Side-chain preferences of an antibody modelled against a helix-turn-helix protein

A phenylalanine near the end of a short helix is the most distinctive residue of this site on a helix-turn-helix protein from Chitinophaga japonensis. The binder, an antibody Fv, meets it with both chains. Nothing here is assayed: every structure is a prediction, and every outcome is calculated from the modelled interface.

Target sequence: MFIRLLFQMKQEERILKDFGKRLKAMREAKGWTQLDLAFPLKSSVSHVSKLENGHSEPGLLMLHRLAAILECTVPDLVKDA

Starting design: VH: QVQLVQSGGGVVQPGRSLKLSCLASGYSINKVLMNWVKQRPGRGLEWIGRIFSKFDMTHYNQDFKDRFTISRDKSKNTLYLQMNSLRPEDTAVYYCARVKNNAIDDWGQGTLVTVSS VL: DIQMTQSPSTLSASVGDRVTITCKASENVYDNLSWYQQKPGKAPKLLIYGASTLQTGVPSRFSGSGSGTDFTLTISSLQPDDFATYYCGQDDSLSATFGQGTKVEVK

Modelled complex:
């Protein structure tokens, strides 16, 4: 039981880190700083940084806002993971 | 070469309006956050507001929101500051600048506005 | 609004001195803090961003440290070109605020 929970926690950390890497790649492809993304998101540089580093889990509505701002799709951000 | 060249300043009477210009070269103002900053003679820096032209989004310091408007002309790559109902305390040098590396940078040379009777 | 408080307001120093300027934010700004230099009649010049990252072309005698609410700009050995006014600034994306400034003048 404990070992299965530990593996699930490590998997969740990997999912968030992979999302953060995709988000960062999309932002950098636009030539944007984290501040440039945070502004239309009506959020902060620190929040964008946490998302990109896998330290914050985005909600469903946040995923849709990010996709609209980045001119991509929600699947592009999550890769059917 | 990245450069911001400012114009449109001068001496005006209280209650009048003035529109400042900030011409960018070396990059498109549509693709970056642009800012206006005020500095009264012998005083510190005071952020007025910013615009992200791509999203037609602005945000203002509350102290300026009712009298100052930031706009741009994309075809001229020019940023504007419209200042209405000018007061003596609006006497200042006004700077435009872009966001770069998560900081306000690449400042224009500044434009002096003097509001006096 | 986040308030930025610099100290000291004025600092008298001689060439060769180590100069330390502090900036305190009213709330956590993480490492989203910049330092600027301004000389009379000139626009501000960015020295440091991200609390500690030196802007290209800025001499290595300048350094920044701190995170959260307390930040420091240090000039390890003051040069004649360094007599100026220094500002800290924070930027959270929606708005920006600057400290009141620190004037470094000849002793």
């Amino acid at each position: 039981m404990f070992i299965r929970l530990l593996f699930q926690m490590k998997q969740e950390e990997r999912i968030l880190k992979d999302f953060g890497k995709r988000l960062k790649a999309m932002r950098e492809a636009k030539g944007w700083t984290q501040l440039d993304l945070a502004f239309p998101l009506k959020s902060s540089v620190s929040h964008v940084s946490k998302l990109e580093n896998g330290h914050s889990e985005p909600g469903l509505l946040m995923l849709h806002r990010l996709a609209a701002i980045l001119e991509c799709t929600v699947p592009d951000l999550v890769k059917d993971a | 070469q990245v450069q911001l060249v400012q114009s449109g300043g001068g001496v005006v009477q209280p209650g009048r309006s003035l529109k400042l210009s900030c011409l960018a070269s070396g990059y498109s103002i549509n693709k970056v956050l642009m800012n206006w900053v005020k500095q009264r003679p012998g005083r510190g820096l005071e952020w007025i507001g910013r615009i992200f032209s791509k999203f037609d989004m602005t945000h203002y310091n509350q102290d300026f929101k009712d009298r100052f408007t930031i706009s741009r002309d994309k075809s001229k790559n020019t940023l504007y500051l419209q200042m209405n109902s000018l007061r003596p305390e609006d006497t200042a040098v006004y700077y435009c600048a872009r966001v770069k590396n998560n900081a306000i940078d690449d400042w224009g040379q500044g434009t002096l506005v003097t509001v006096s009777s | 609004d986040i308030q930025m408080t610099q100290s000291p307001s004025t600092l008298s120093a001689s060439v060769g001195d180590r100069v330390t300027i502090t900036c305190k934010a009213s709330e956590n700004v993480y490492d989203n803090l910049s330092w600027y230099q301004q000389k009379p009649g000139k626009a501000p010049k960015l020295l440091i961003y991200g609390a500690s990252t030196l802007q290209t072309g800025v001499p290595s005698r300048f350094s920044g440290s701190g995170s959260g609410t307390d930040f420091t700009l240090t000039i390890s050995s003051l040069q004649p070109d360094d007599f100026a006014t220094y500002y800290c600034g924070q930027d959270d994306s929606l708005s920006a605020t600057f400290g009141q400034g620190t004037k470094v003048e000849v002793k």

Numbering runs sequentially along each chain. Antibody residues are marked heavy or light, and unmarked residues belong to the target.

In the starting design, the phenylalanine, Phe39, is surrounded by heavy Leu33, Arg50, Phe52, Met57 and His59 and by light Ser93 and Leu94. On one side, heavy CDR2 covers Trp32, Pro40 and Ile69. On the other, both CDR3 loops meet Leu35, while light CDR1 reaches Val45, Ser46 and Lys50 in the next helix. Each step is made on the best design so far and compared with it.

The first step combines heavy V99I and I104F with light D91E and is predicted to bind worse. Heavy Ile99 touches Leu35 as the valine does, and heavy position 104 has no lasting target contact. Light Glu91 keeps the aspartate's charge but only grazes Leu35, and light Ser93 loses its packing against Leu35 and Ala38. Looser cover of Leu35 may contribute, although light Asp92 gains hydrogen bonds nearby.

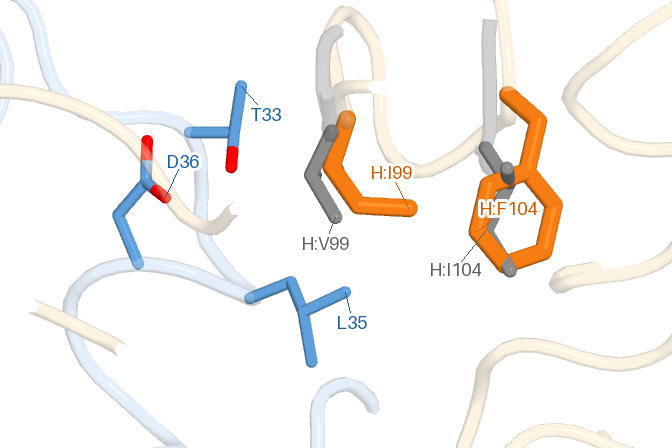
Heavy V99I and I104F near Thr33, Leu35 and Asp36, with old side chains gray, new ones orange and target residues blue. In every panel, a dashed line is a polar contact in that particular model; the discussion ignores those that don't recur across predictions.

Heavy V99I and N102S, with light Y30D and Q55E, leave computed binding about level, and the starting design stays. In CDR3, heavy Ser102 retains the asparagine's hydrogen bond to the Leu35 backbone while losing those to Thr33 and Gln34. Light Asp30 gives up the tyrosine's bond to Lys50 and forms one to Ser46. Small polar replacements seem tolerable here, perhaps because each still finds a partner.

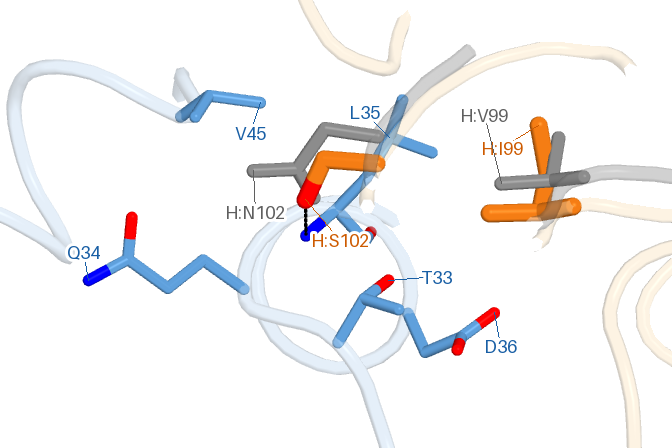
Heavy N102S and V99I beside Thr33, Gln34, Leu35 and Val45.

The calculation strongly disfavors heavy R50P and F55M with light L94I. No reliable complex emerges, so only the original contacts can guide interpretation. Heavy Arg50 and light Leu94 both lie against Phe39, and heavy Phe55 covers Trp32, Pro40 and Ile69. Proline could distort the start of CDR2, while methionine lacks the flat face of a ring.

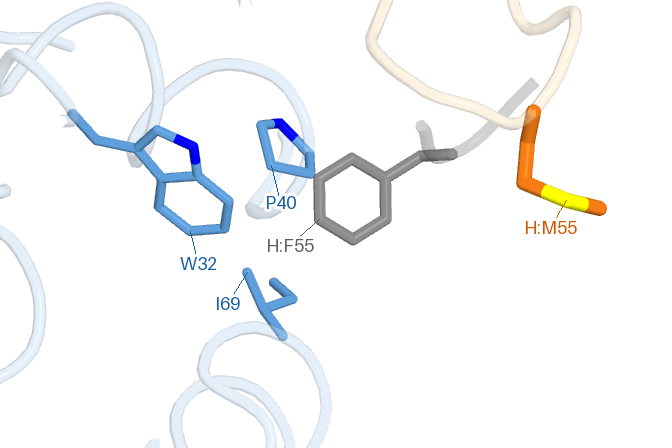
Heavy F55M near Trp32, Pro40 and Ile69, overlaid on the earlier pose.

Heavy L33M and K54E, together with light S93F and L94V, are predicted to impair binding severely. The model cannot place this variant with confidence. Glutamate at heavy 54 could complement Lys30, but it turns the salt bridge with Glu71 into a likely repulsion. Phenylalanine at light 93 removes the hydroxyl bonded to the Ser43 backbone, and the other substitutions reshape side chains touching Phe39.

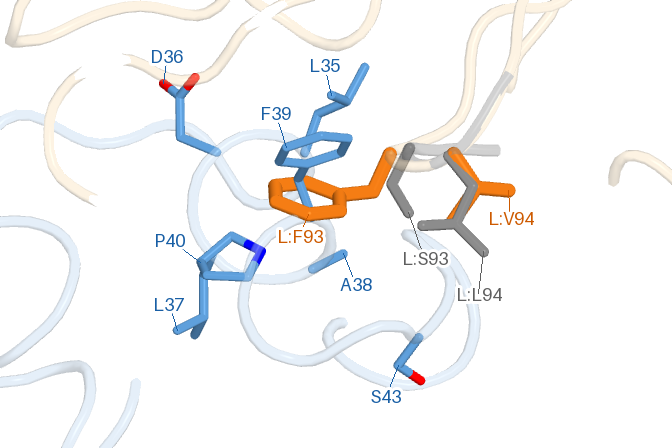
Light S93F and L94V near Leu35, Ala38, Phe39 and Ser43, overlaid on the earlier pose.

With heavy R50K and F52L plus light Y30H and L94D, computed binding goes down sharply. The docking is too uncertain to yield new contacts. Heavy Phe52 ordinarily spans Trp32, Asp36, Phe39 and Pro40, and leucine offers less surface. Light Asp94 would also put a charge beside the Phe39 ring, where shedding water is probably costly.

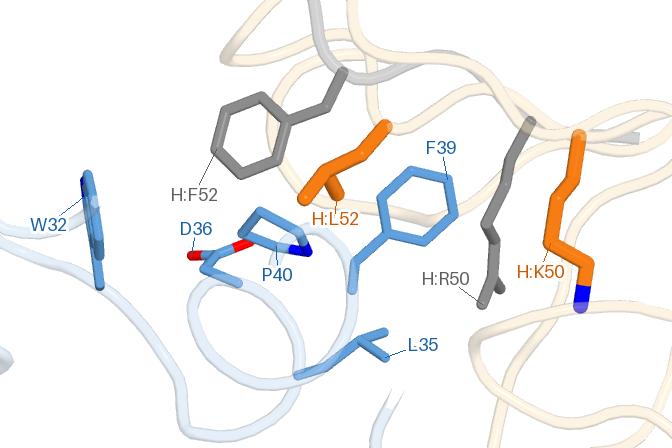
Heavy F52L and R50K with Trp32, Leu35, Asp36, Phe39 and Pro40.

Heavy F55R with light Y30K and L94D underperforms by a wide margin in silico. Again there is no dependable pose. Every substitution introduces a charge: heavy Arg55 at the nonpolar patch around Pro40, light Asp94 by Phe39 and light Lys30 near the like-charged Lys50. Any of these mismatches could be responsible.

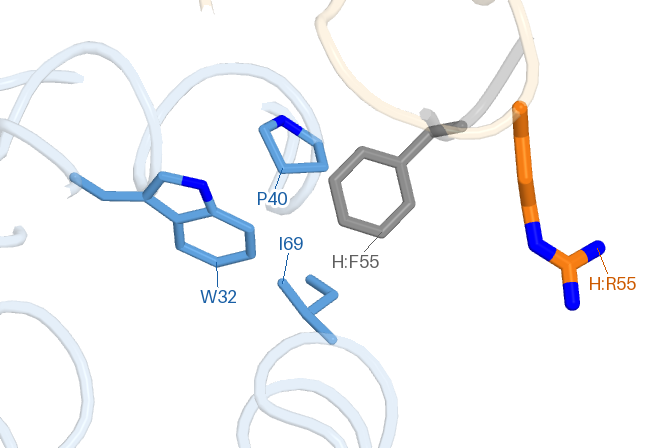
Heavy F55R near Trp32, Pro40 and Ile69, overlaid on the earlier pose.

The next step, heavy N102I with light D92S and S93I, is predicted to bind much worse. Its placement on the target is unresolved. Isoleucine cannot supply the side-chain hydrogen bonds that heavy Asn102 makes around Thr33 or that light Ser93 makes to Ser43. Covering these target groups without bonding to them is a plausible cost.

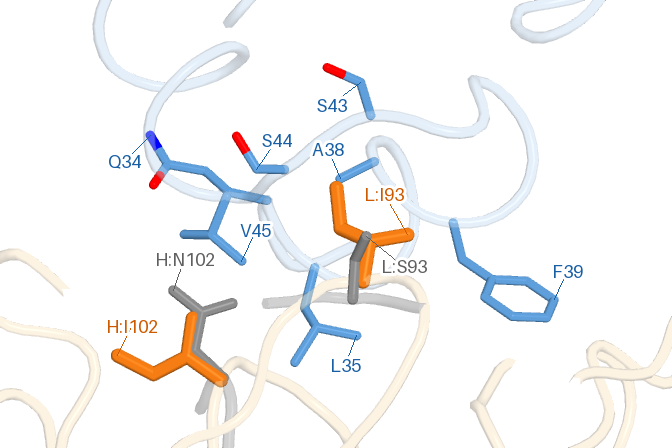
Light S93I and heavy N102I near Gln34, Leu35, Phe39 and Ser43, overlaid on the earlier pose.

Heavy R50Y and H59W with light N32L are strongly disfavored by the calculation. Locally the changes look reasonable: both new rings touch Phe39, heavy Trp59 also reaches Lys42, and light Leu32 adds Ser46 to its contact with Val45. However, heavy Phe52 comes away from Trp32 and Pro40. The added bulk may shift CDR2, sacrificing established packing for new contacts.

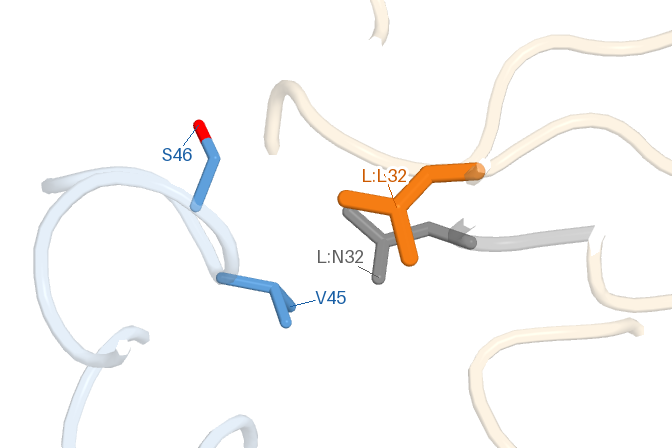
Light N32L beside Val45 and Ser46.

Light T53S, D91E and L94F together are predicted to improve binding, and this variant becomes the best design so far. In CDR3, light Phe94 keeps the leucine's contact with Phe39 and extends to Lys42, suggesting that a ring suits both the aromatic neighbor and the lysine's hydrocarbon stem. Light Ser93 exchanges its packing on Leu35 and Ala38 for a hydrogen bond to the Ala38 backbone, and light Asp92 bonds to the Val45 backbone. Light Ser53 lies off the interface, and light Glu91 again only skims Leu35, so that loosening is not decisive by itself. Light L94F is the likeliest contributor, though it is not isolated.

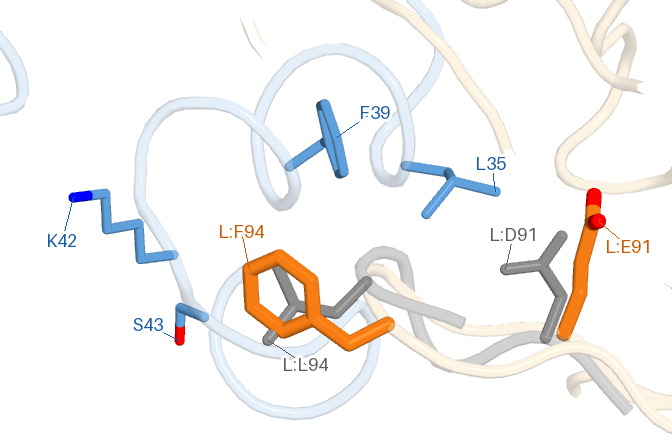
Light L94F and D91E with Leu35, Phe39, Lys42 and Ser43.

On this new background, heavy R50Y and F55M with light D92L send computed binding far down. No credible pose results. Both heavy substitutions have already appeared in poorly performing combinations, and leucine at light 92 cannot reproduce the aspartate's bond to the Val45 backbone.

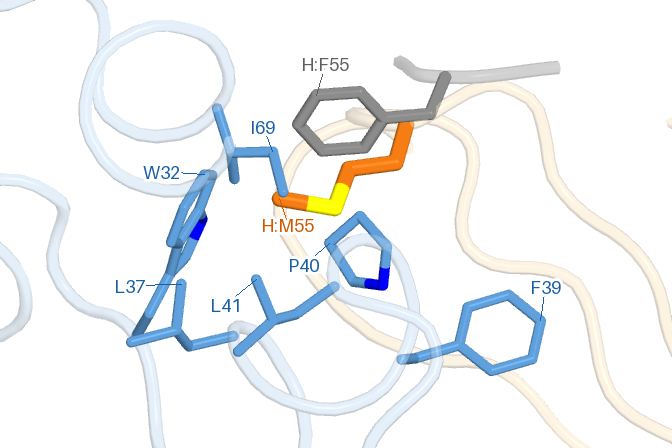
Heavy F55M near Trp32, Phe39, Pro40 and Ile69, overlaid on the earlier pose.

A much poorer interaction is predicted for heavy R50K, F55W and V99I with light D92G. The model settles on no arrangement of the complex. Lysine preserves charge at heavy 50 and tryptophan preserves aromaticity at heavy 55, but their shapes may fit Phe39 and Trp32 less well. Glycine also removes the light Asp92 side chain from Ser44 and Val45.

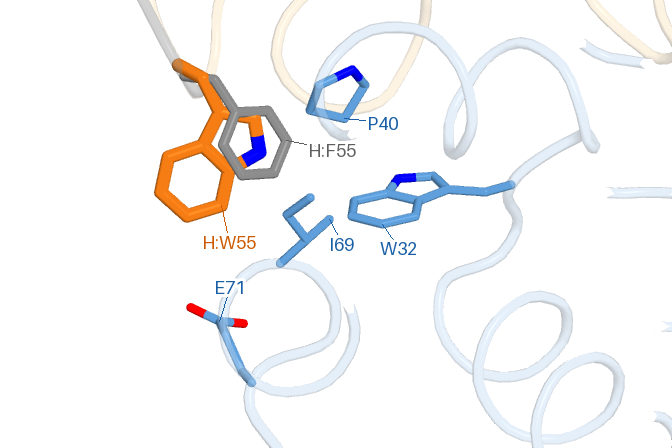
Heavy F55W near Trp32, Pro40, Ile69 and Glu71, overlaid on the earlier pose.

Heavy T58R, V99I and N101S with light S93H greatly underperform in silico. This variant also lacks a trustworthy pose. Heavy Thr58 and Asn101 only brush the target, whereas light Ser93 now bonds to the backbones of Ala38, Phe39 and Ser43. Histidine is polar, but probably too large to take the hydroxyl's place.

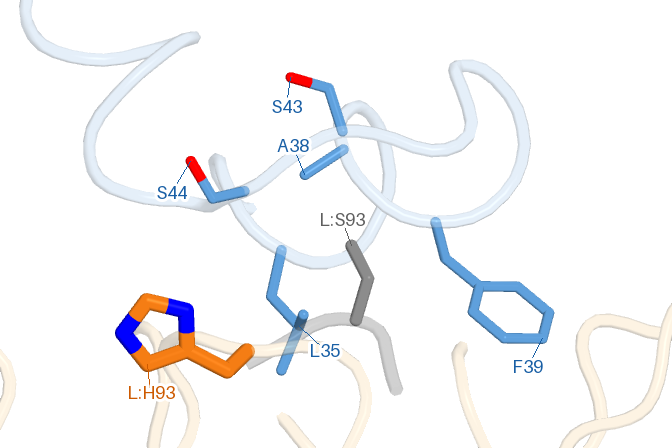
Light S93H near Ala38, Phe39, Ser43 and Ser44, overlaid on the earlier pose.

Computed binding drops steeply with heavy L33A and light Y30A, S93N and F94P. The new contacts cannot be established. The alanines remove most of the side chains that meet Leu35 and Phe39 (heavy Leu33) and Ser46 and Lys50 (light Tyr30). Proline takes away the ring beside Lys42 and may distort light CDR3 just where the asparagine needs room.

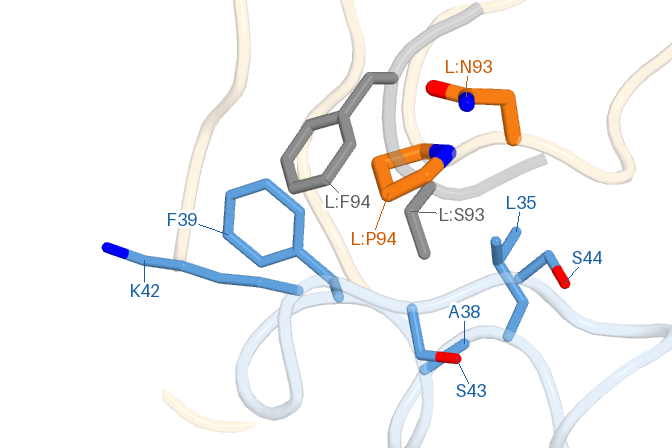
Light S93N and F94P with Ala38, Phe39, Lys42 and Ser43.

Light E91D, D92S, S93R and F94Y are predicted to bind worse as a set. Light Asp91 regains Leu35, and light Ser92 holds Val45 through a bond between backbones. Yet light Arg93 makes none of the serine's hydrogen bonds, and light Tyr94 touches Phe39 without reaching Lys42. These losses plausibly outweigh the recovered contact.

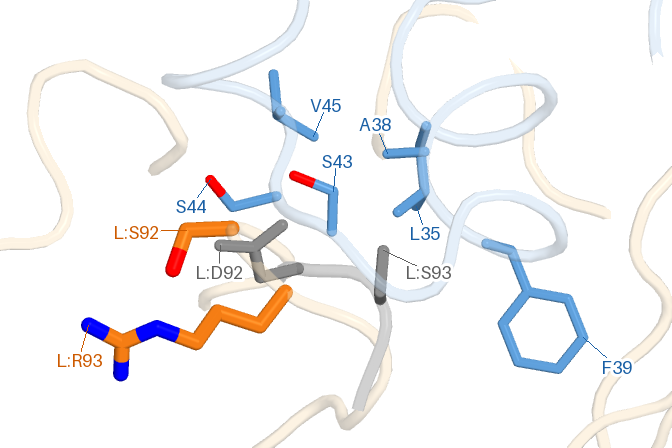
Light S93R and D92S near Ala38, Phe39, Ser43, Ser44 and Val45.

Heavy V99I, I104F and D105G with light Q55E are favored by the calculation and are carried forward. Heavy Ile99, larger than valine by one carbon, now meets Thr33 as well as Leu35. The other substitutions make no persistent target contact, so any effect of theirs is presumably indirect, perhaps through CDR3 shape or chain pairing. This design contains every substitution from the disfavored first step, which shows how much their value depends on context. The contacts alone do not explain the reversal.

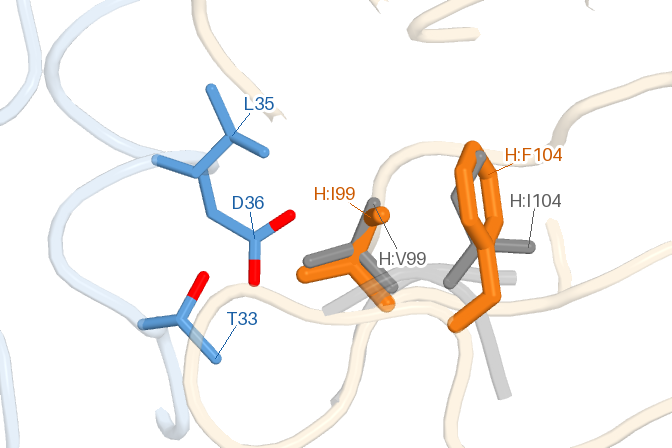
Heavy V99I and I104F beside Thr33, Leu35 and Asp36.

Heavy K31V and F55L with light D92G are predicted to weaken binding greatly. Heavy Val31 keeps its bond to Trp32, as expected for an interaction made by the backbone. Heavy Leu55 retains Pro40 but loses Trp32 and Ile69, while light Gly92 leaves Ser44 and Val45. The interface thus recedes on both flanks, which probably accounts for the decline.

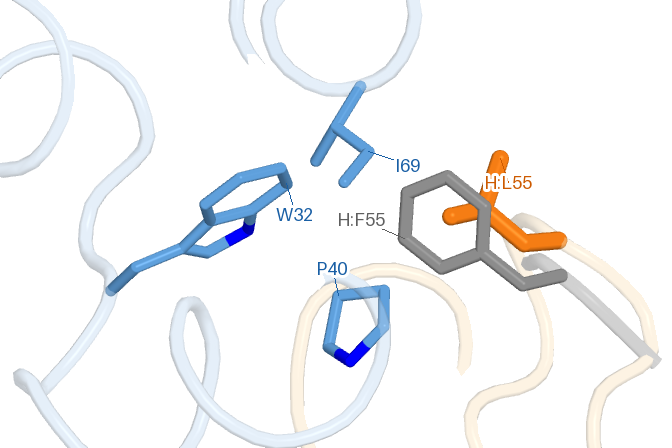
Heavy F55L with Trp32, Pro40 and Ile69.

Computed binding goes down with heavy V32H and F52L plus light Y30Q. Heavy His32 gains a hydrogen bond to Asp36, and light Gln30 preserves the contact with Ser46. Heavy Leu52, however, holds only Phe39 and Pro40, releasing Trp32 and Asp36. The new bond apparently does not repay the loss of the broader ring.

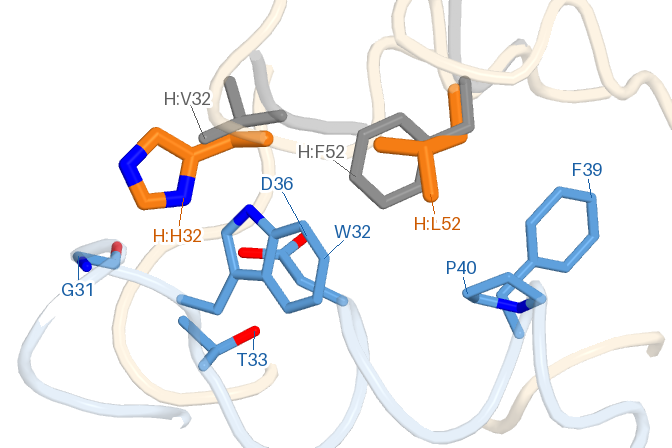
Heavy F52L and V32H near Trp32, Asp36, Phe39 and Pro40.

Heavy I99T and N102Y with light Y30V are predicted to bind far worse. Heavy Thr99 and light Val30 lose contact with the target. Heavy Tyr102 lies against Leu35, Ser44 and Val45 and bonds to the Ser43 backbone, abandoning the asparagine's bonds at the start of the helix. Heavy Lys31 and Leu33 also lose their backbone bonds to Trp32 and Asp36, suggesting that the whole antibody shifts.

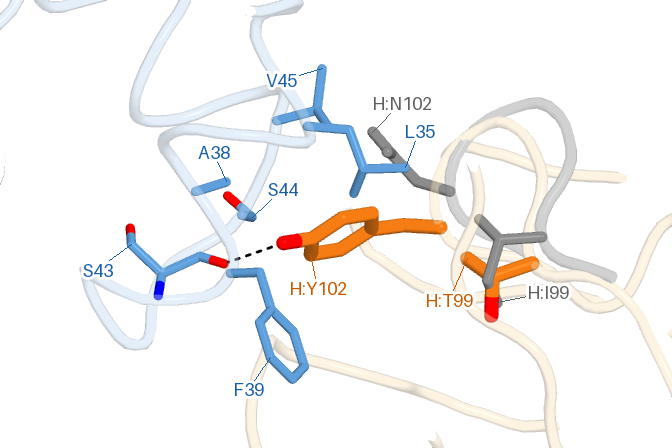
Heavy N102Y and I99T near Leu35, Ser43, Ser44 and Val45, with the old binder overlaid on the new pose.

The best design overall carries heavy V99I, I104F and D105G and light T53S, Q55E, D91E and L94F. Its interface is modelled with confidence, and it outperforms the starting design in silico.

Final design: VH: QVQLVQSGGGVVQPGRSLKLSCLASGYSINKVLMNWVKQRPGRGLEWIGRIFSKFDMTHYNQDFKDRFTISRDKSKNTLYLQMNSLRPEDTAVYYCARIKNNAFGDWGQGTLVTVSS VL: DIQMTQSPSTLSASVGDRVTITCKASENVYDNLSWYQQKPGKAPKLLIYGASSLETGVPSRFSGSGSGTDFTLTISSLQPDDFATYYCGQEDSFSATFGQGTKVEVK

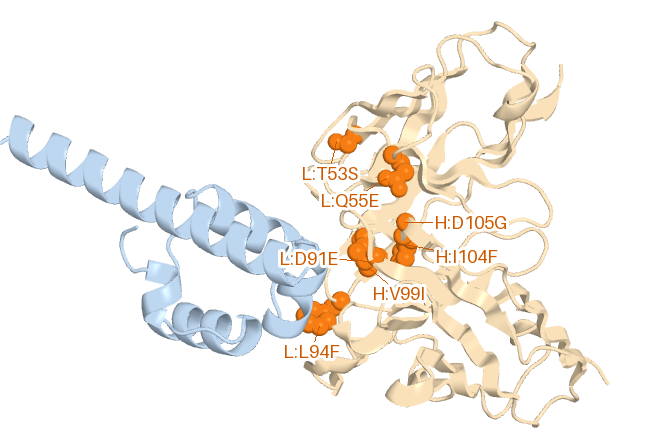
The final complex, with the target pale blue, the binder pale orange and side chains that differ from the start as orange spheres.

The predictions favor a binder that encloses Phe39 and covers the nonpolar surfaces beside it, although every preference is inferred from combined substitutions. Phenylalanines at heavy 52 and 55 span the patch around Trp32 and Pro40, and another at light 94 bridges Phe39 and Lys42. Leu35 suits aliphatic partners, leucine at heavy 33 and isoleucine or valine at heavy 99. Heavy Arg50 is best kept against Phe39, since every variant replacing it fares poorly.

Around this core, the predictions favor compact hydrogen-bonding groups: serine at light 93, aspartate at light 92, and asparagine or possibly serine at heavy 102, with heavy Lys54 paired to Glu71. Light 30, at the edge, appears more flexible. The changes to avoid are bulk at light 93 or heavy 102, charge at heavy 55 or light 94, and loss of the heavy CDR2 rings, even in exchange for new contacts elsewhere.